# Designing a nanobody against an archaeal MoaD/ThiS family protein

The target is a MoaD/ThiS family protein from Archaea.

Target sequence: MQARIVLKMPSGETRELIVKEYGKTIEDILVENNIAPDSVVILKDGKPIPVTEKINDGDSIIAIVAFSGG

Starting nanobody, numbered sequentially: QVQLQESGGGLVQPGGSLRLSCAASGDTSRALVLGWYRQAPGHQRELVAVKRVLQPDYYTESVKGRFTISRDNARKMVYLQMNSLKPEDTAVYYCNALILVEVDGEPDAENYWGQGTQVTVSS

The structures and effects described here come from a structural model, so they are predictions that no measurement has verified.

## CDR3 and the target's strands

Is R52->N with L100->F and P107->R predicted to be a neutral change for binding?

Result: No, it is strongly detrimental. In the starting design, R52 forms a salt bridge with target D38, while L100 and P107 rest against target L43 and I62. The variant cannot be placed reliably, so the cause stays unclear.

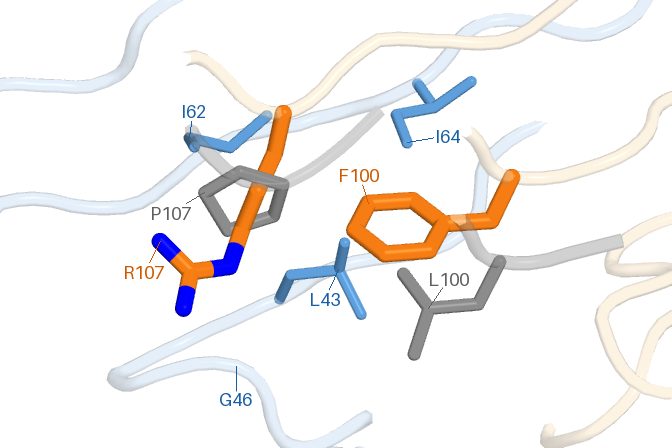
P107->R and L100->F near target L43, G46, I62 and I64, with old side chains gray, new ones orange and target residues blue. In every panel, a dashed line is a polar contact in that particular model; the discussion ignores those that don't recur across predictions.

What's the likely effect of L98->F with A109->V?

Result: Likely a gain in binding. Where L98 touched target A66, F98 reaches M9, P10 and I64. V109 keeps target I64 and adds I62 and a backbone hydrogen bond to K8. Larger nonpolar side chains plausibly cover this hydrophobic surface better, although the pose shifts and R52 loses its salt bridge. This variant becomes the parent sequence.

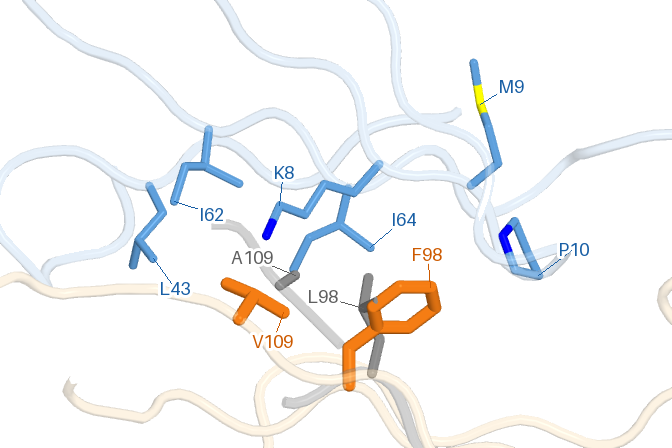
L98->F and A109->V near target K8, M9, P10, I62 and I64, with the old binder laid onto the new pose.

Does the V53->L, Q55->R, L100->K variant show enhanced predicted affinity over the parent sequence?

Result: No, diminished. L53 still meets target P48, R55 adds a hydrogen bond to target P37's backbone, and K100 adds one to target G46's. These contacts don't explain the decline.

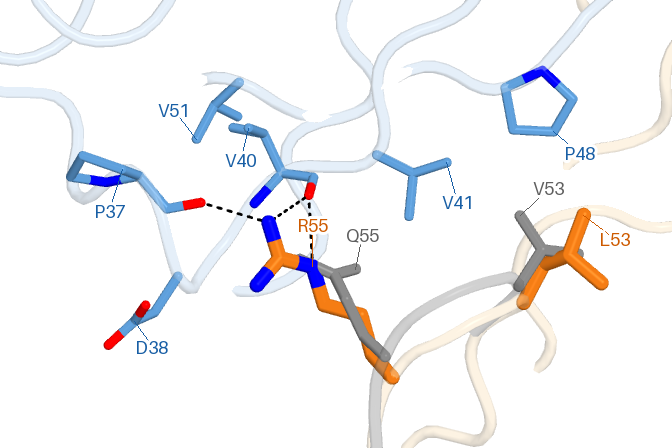
Q55->R and V53->L near target P37, D38, V40 and P48.

If V33->I, L100->H and V109->L were made, would predicted binding suffer?

Result: Yes, severely. In the parent sequence, V33 lies against target V41 and I64, L100 against L43 and G46, and V109 against I62 and I64. Extra bulk might crowd this patch, but no dependable pose emerges to confirm that.

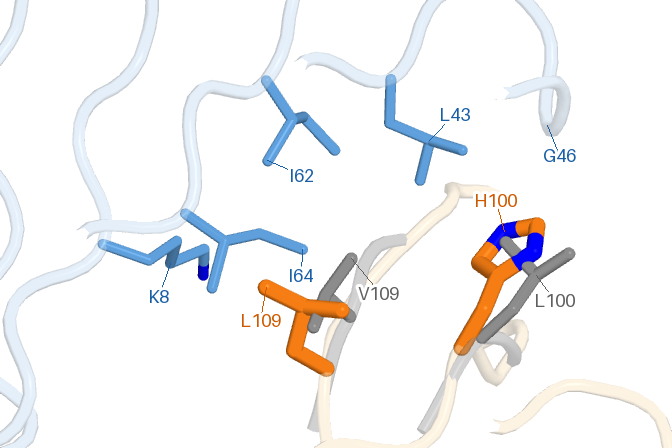
V109->L and L100->H near target K8, L43, G46, I62 and I64.

Is V53->I with F98->L and D108->E neutral in the model?

Result: No, it is very detrimental. I53 keeps target P48, and E108 keeps the salt bridge to target K8. However, L98 falls back from target M9, P10 and I64 to A66, and the pose shifts. Losing the ring is a plausible cause.

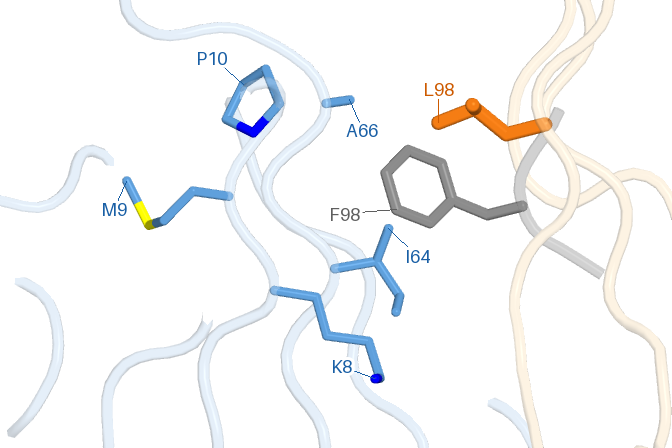
F98->L near target M9, P10, I64 and A66.

## CDR1, CDR2 and the surface around target D38 and V41

What's the likely effect of R30->G with Y58->R?

Result: Likely no real change. Binder position 30 has no stable target contact either way. R58 retains the tyrosine's contact with target F67 and adds a salt bridge to D38, perhaps too exposed to water to help much. The parent sequence stays.

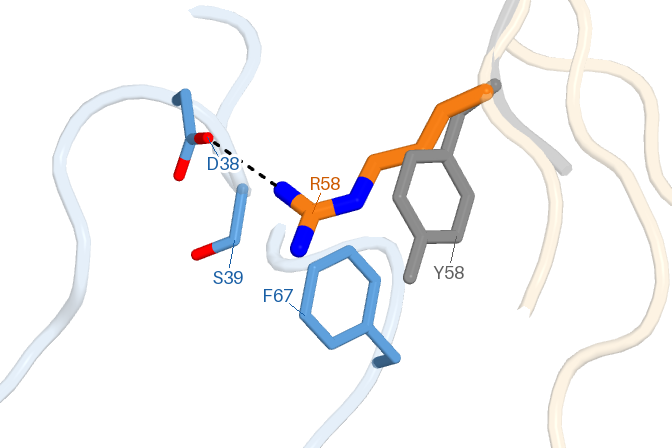
Y58->R near target D38, S39 and F67.

Does the L32->Y, R52->M, Y58->R variant show enhanced affinity in the model?

Result: Yes, enhanced. Y32 keeps target L43 and trades I64 for P48. M52 gives up a hydrogen bond to target D38's backbone but lies against S39, V41 and A66, a largely nonpolar spot that should suit methionine. R58 again pairs with target D38. Since Y58->R brought no gain in the previous variant, the other substitutions probably matter here. All three carry forward.

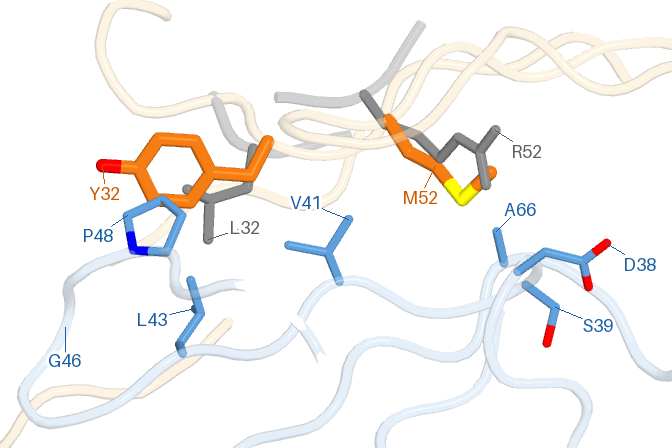
R52->M and L32->Y near target S39, V41, L43, P48 and A66.

Would predicted binding suffer from M52->K, R58->V and F98->G?

Result: Yes, it would. K52 reaches target D38 but leaves S39 and A66, and V58 cannot form the salt bridge to D38. G98, with no side chain, only grazes target I64. Any of these losses could contribute.

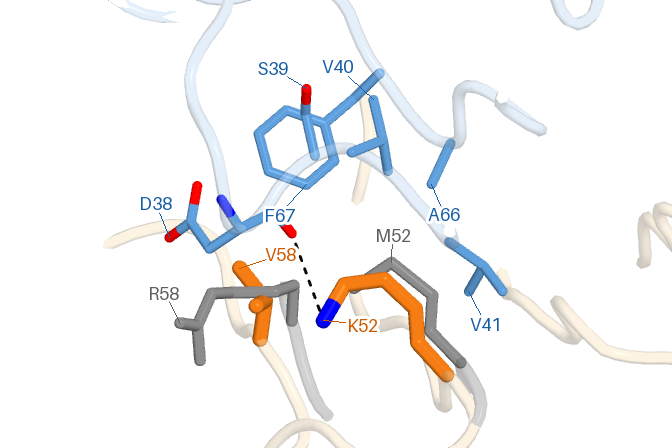
M52->K and R58->V near target D38, S39, V41, A66 and F67.

Is L54->W with F98->E and L100->M expected to be neutral?

Result: No, it is highly detrimental. W54 loses target I49, while M100 adds L43. Of the ring's contacts with target K8, M9, P10 and I64, E98 retains only I64, and a charge there is probably costly. Framework residue Y37 also loses its hold on target P10 and A66.

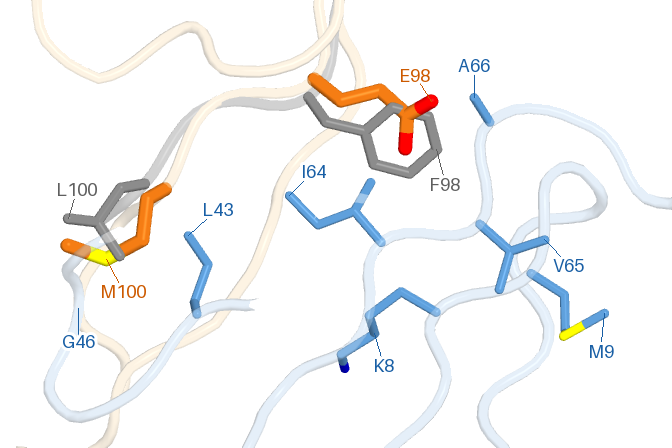
F98->E and L100->M near target K8, M9, L43, G46 and I64.

What's the likely effect of R58->L with N111->P?

Result: Likely a large loss in binding. L58 gives up target D38 and F67 for S39. P111 touches target P10 but, lacking a hydrogen bond donor, cannot bond to its backbone as N111 did. Losing both polar links may explain the drop.

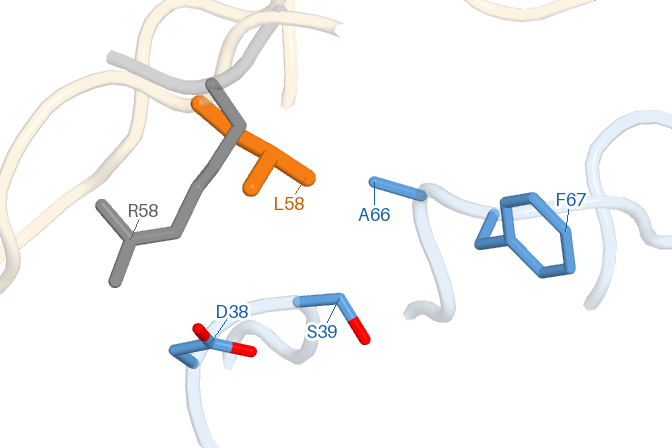
R58->L near target D38, S39 and F67.

## The target's D45–G46 loop and its neighbors

Does the D57->E, L100->R, P107->N variant show enhanced predicted affinity?

Result: Yes, enhanced. Binder position 57 still makes no lasting contact, and R100 only brushes target G46, which L100 rested on. P107 simply lay against target D45 and G46, whereas N107 also hydrogen bonds to D45 and its backbone. Y32 gains a bond to target G46's backbone too. This loop seems to favor donors, though no substitution is tested alone. This is the new parent sequence.

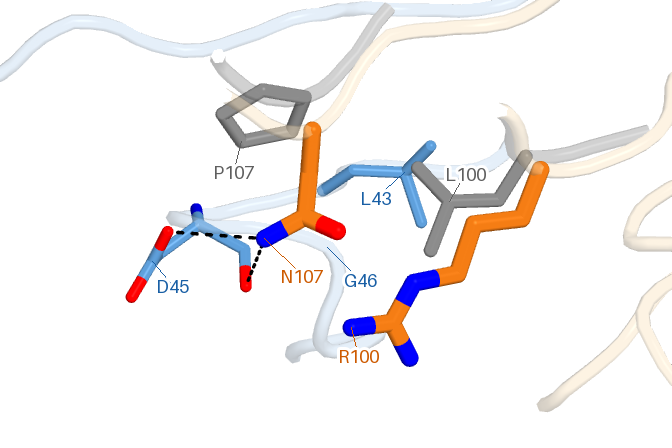
P107->N and L100->R near target L43, D45 and G46.

If Y32->R, N107->Y and N111->Y were made, would binding suffer in the model?

Result: Yes, it would. R32 and Y107 keep their packing but lose the hydrogen bonds to target G46 and D45. Y111 moves from target P10 to G12, dropping another. Packing alone apparently does not replace these bonds.

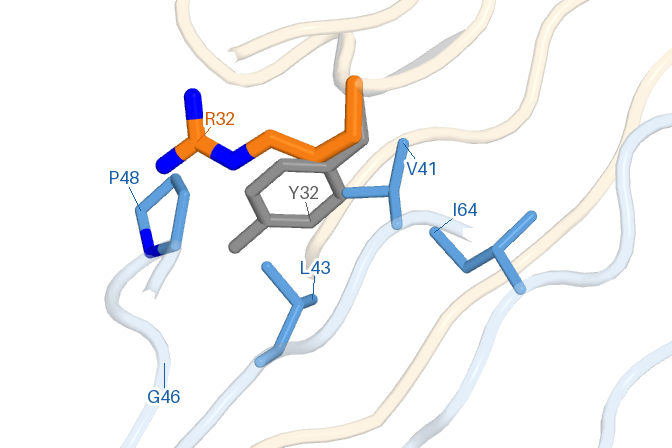
Y32->R near target L43, G46, P48 and I64.

Is M52->L with L54->F and Q55->L a neutral change, as modelled?

Result: No, it is sharply detrimental. L52 loses target A66 and F54 loses target I49. Q55 hydrogen bonded to the backbone of target P37 and V40, which leucine's side chain cannot do. CDR2 appears to need shape and polarity as well as hydrophobicity.

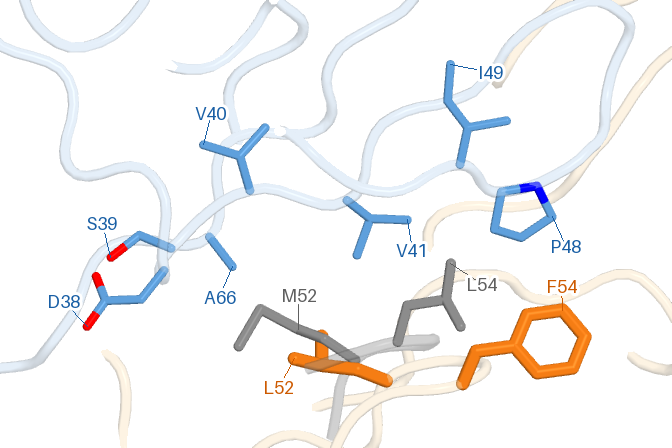
M52->L and L54->F near target V41, P48, I49 and A66.

What's the likely effect of R100->K, D108->E and V109->L?

Result: Likely a loss in binding. K100 is as peripheral as R100, but E108 loses the salt bridge to target K8. L109 loses the backbone bond to K8 and trades target I62 for packing on K8 and L43. E108 kept its bridge in an earlier variant, so the bulkier L109 may be unsettling this stretch.

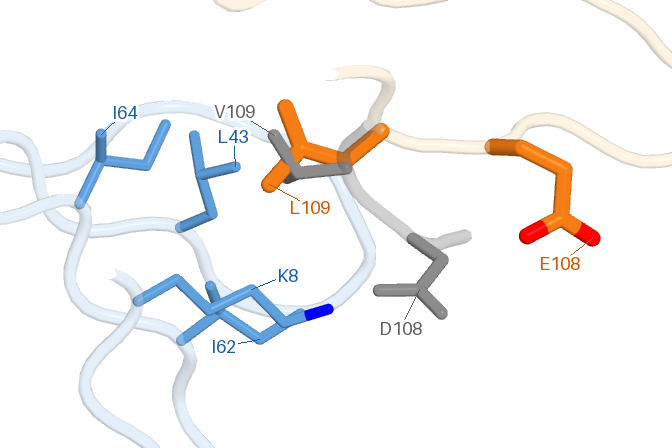
V109->L and D108->E near target K8, L43, I62 and I64.

## The hydrophobic face around target I64

Does the M52->R, F98->K variant show enhanced computed affinity?

Result: No, greatly diminished. Charges replace the side chains covering target V41 and A66, and M9, P10 and I64, and no reliable pose results. Earlier parent sequences tolerated R52, which makes K98 the likelier cause.

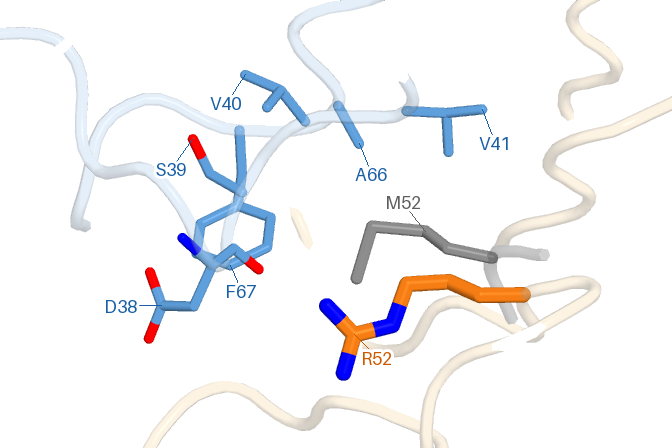
M52->R near target D38, V41 and A66, with the variant laid onto the parent sequence's pose.

Would Y32->F, M52->L and N111->W make predicted binding suffer?

Result: Yes, badly. F32, lacking the hydroxyl, loses the bond to target G46 and also leaves I64. L52 again loses target A66, and W111 abandons target P10 for G12. As before, a large ring at 111 seems a poor stand-in for asparagine.

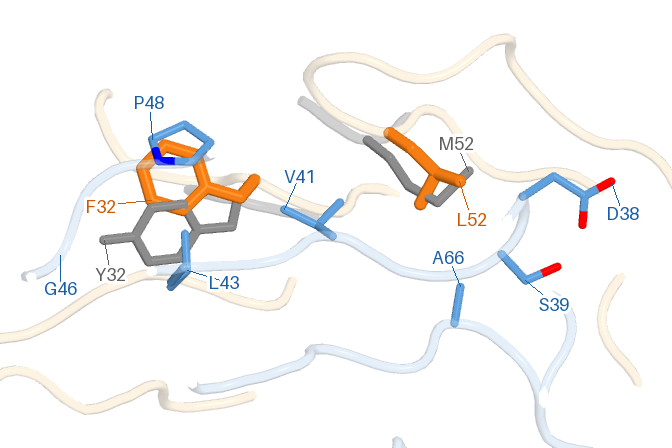
Y32->F and M52->L near target V41, L43, G46, P48 and A66.

Is R58->S with F98->V and R100->I predicted to be neutral?

Result: No, it is strongly detrimental. S58 keeps target F67 but loses the D38 salt bridge, and V98 reaches only target I64, leaving M9 and P10. I100 gains target L43, evidently too little to compensate.

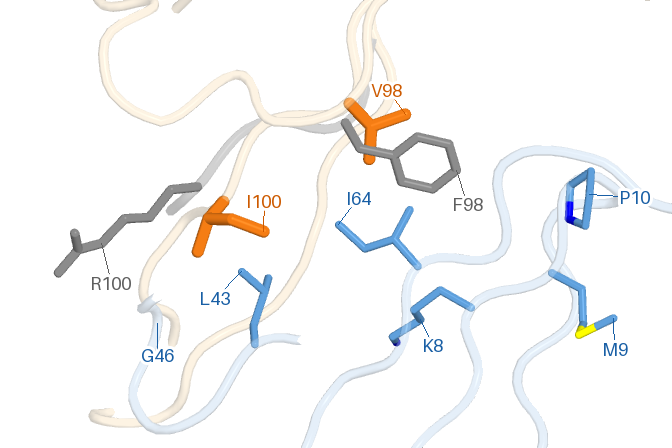
F98->V and R100->I near target M9, P10, L43 and I64.

What's the likely effect of L54->N with F98->H?

Result: Likely a large loss in binding. N54 loses target I49 and scarcely meets P48. H98 keeps only target I64, while the binder's Y37 and W113 lose target P10. Both sites probably prefer nonpolar side chains, and a smaller, polar ring appears insufficient at 98.

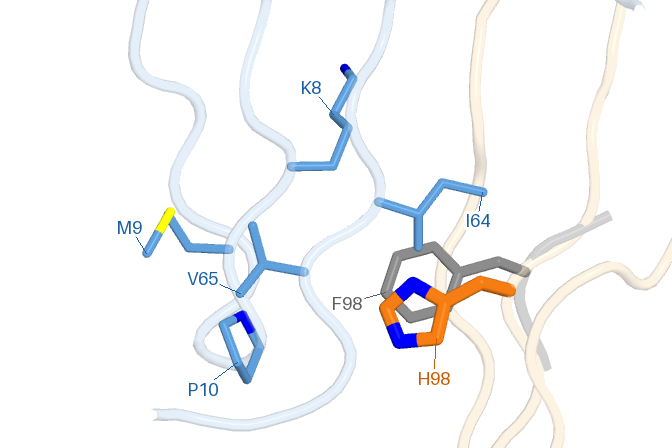
F98->H near target M9, P10 and I64.

Does the Y32->I, L54->I, F98->L variant show enhanced predicted affinity?

Result: No, much diminished. I54 preserves the contacts with target P48 and I49. I32, however, leaves target L43, G46 and P48 for V41, keeping I64, and L98 only skims target I64 and A66. Removing both rings is the probable cost.

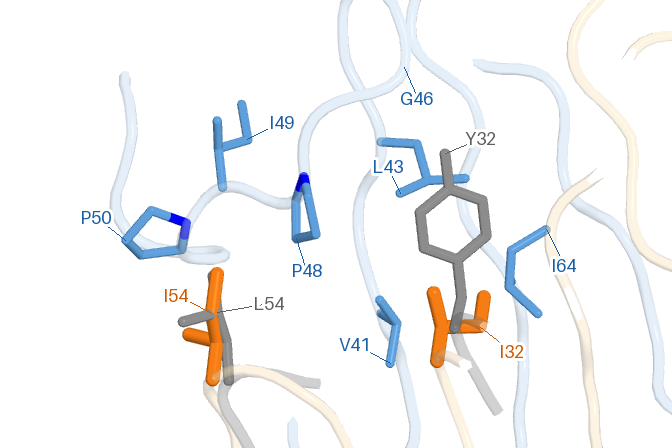
Y32->I and L54->I near target V41, L43, P48, I49 and I64.

## What this target wants from a binder

The best design carries L32->Y, R52->M, D57->E, Y58->R, L98->F, L100->R, P107->N and A109->V. It is predicted to bind far better than the start, with a confidently modelled interface.

Final sequence: QVQLQESGGGLVQPGGSLRLSCAASGDTSRAYVLGWYRQAPGHQRELVAVKMVLQPERYTESVKGRFTISRDNARKMVYLQMNSLKPEDTAVYYCNAFIRVEVDGENDVENYWGQGTQVTVSS

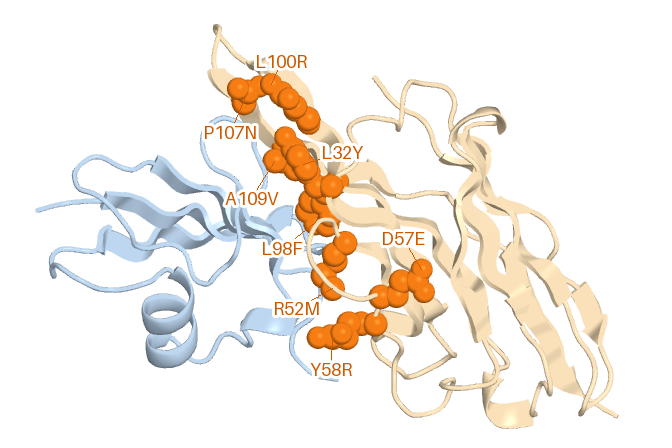
The final complex, with the target pale blue, the binder pale orange and side chains that differ from the start as orange spheres.

The predictions favor nonpolar side chains over the target's hydrophobic face: phenylalanine at 98 for M9, P10 and I64, compact valine at 109 for I62 and I64, methionine at 52 for V41 and A66, and leucine at 54 for P48 and I49. Tyrosine at 32 combines packing on target L43, P48 and I64 with a hydrogen bond to G46.

Around this face, they favor polar partners: the binder's Q55 for the target's P37 and V40 backbone, N107 for D45, N111 for P10's backbone, and R58 and D108 for salt bridges to D38 and K8.

They argue against smaller or charged residues at 98, leucine at 52 or 109, large rings at 111, and giving up hydrogen bonds for packing alone. Every variant changes several residues at once, so each of these preferences remains an inference.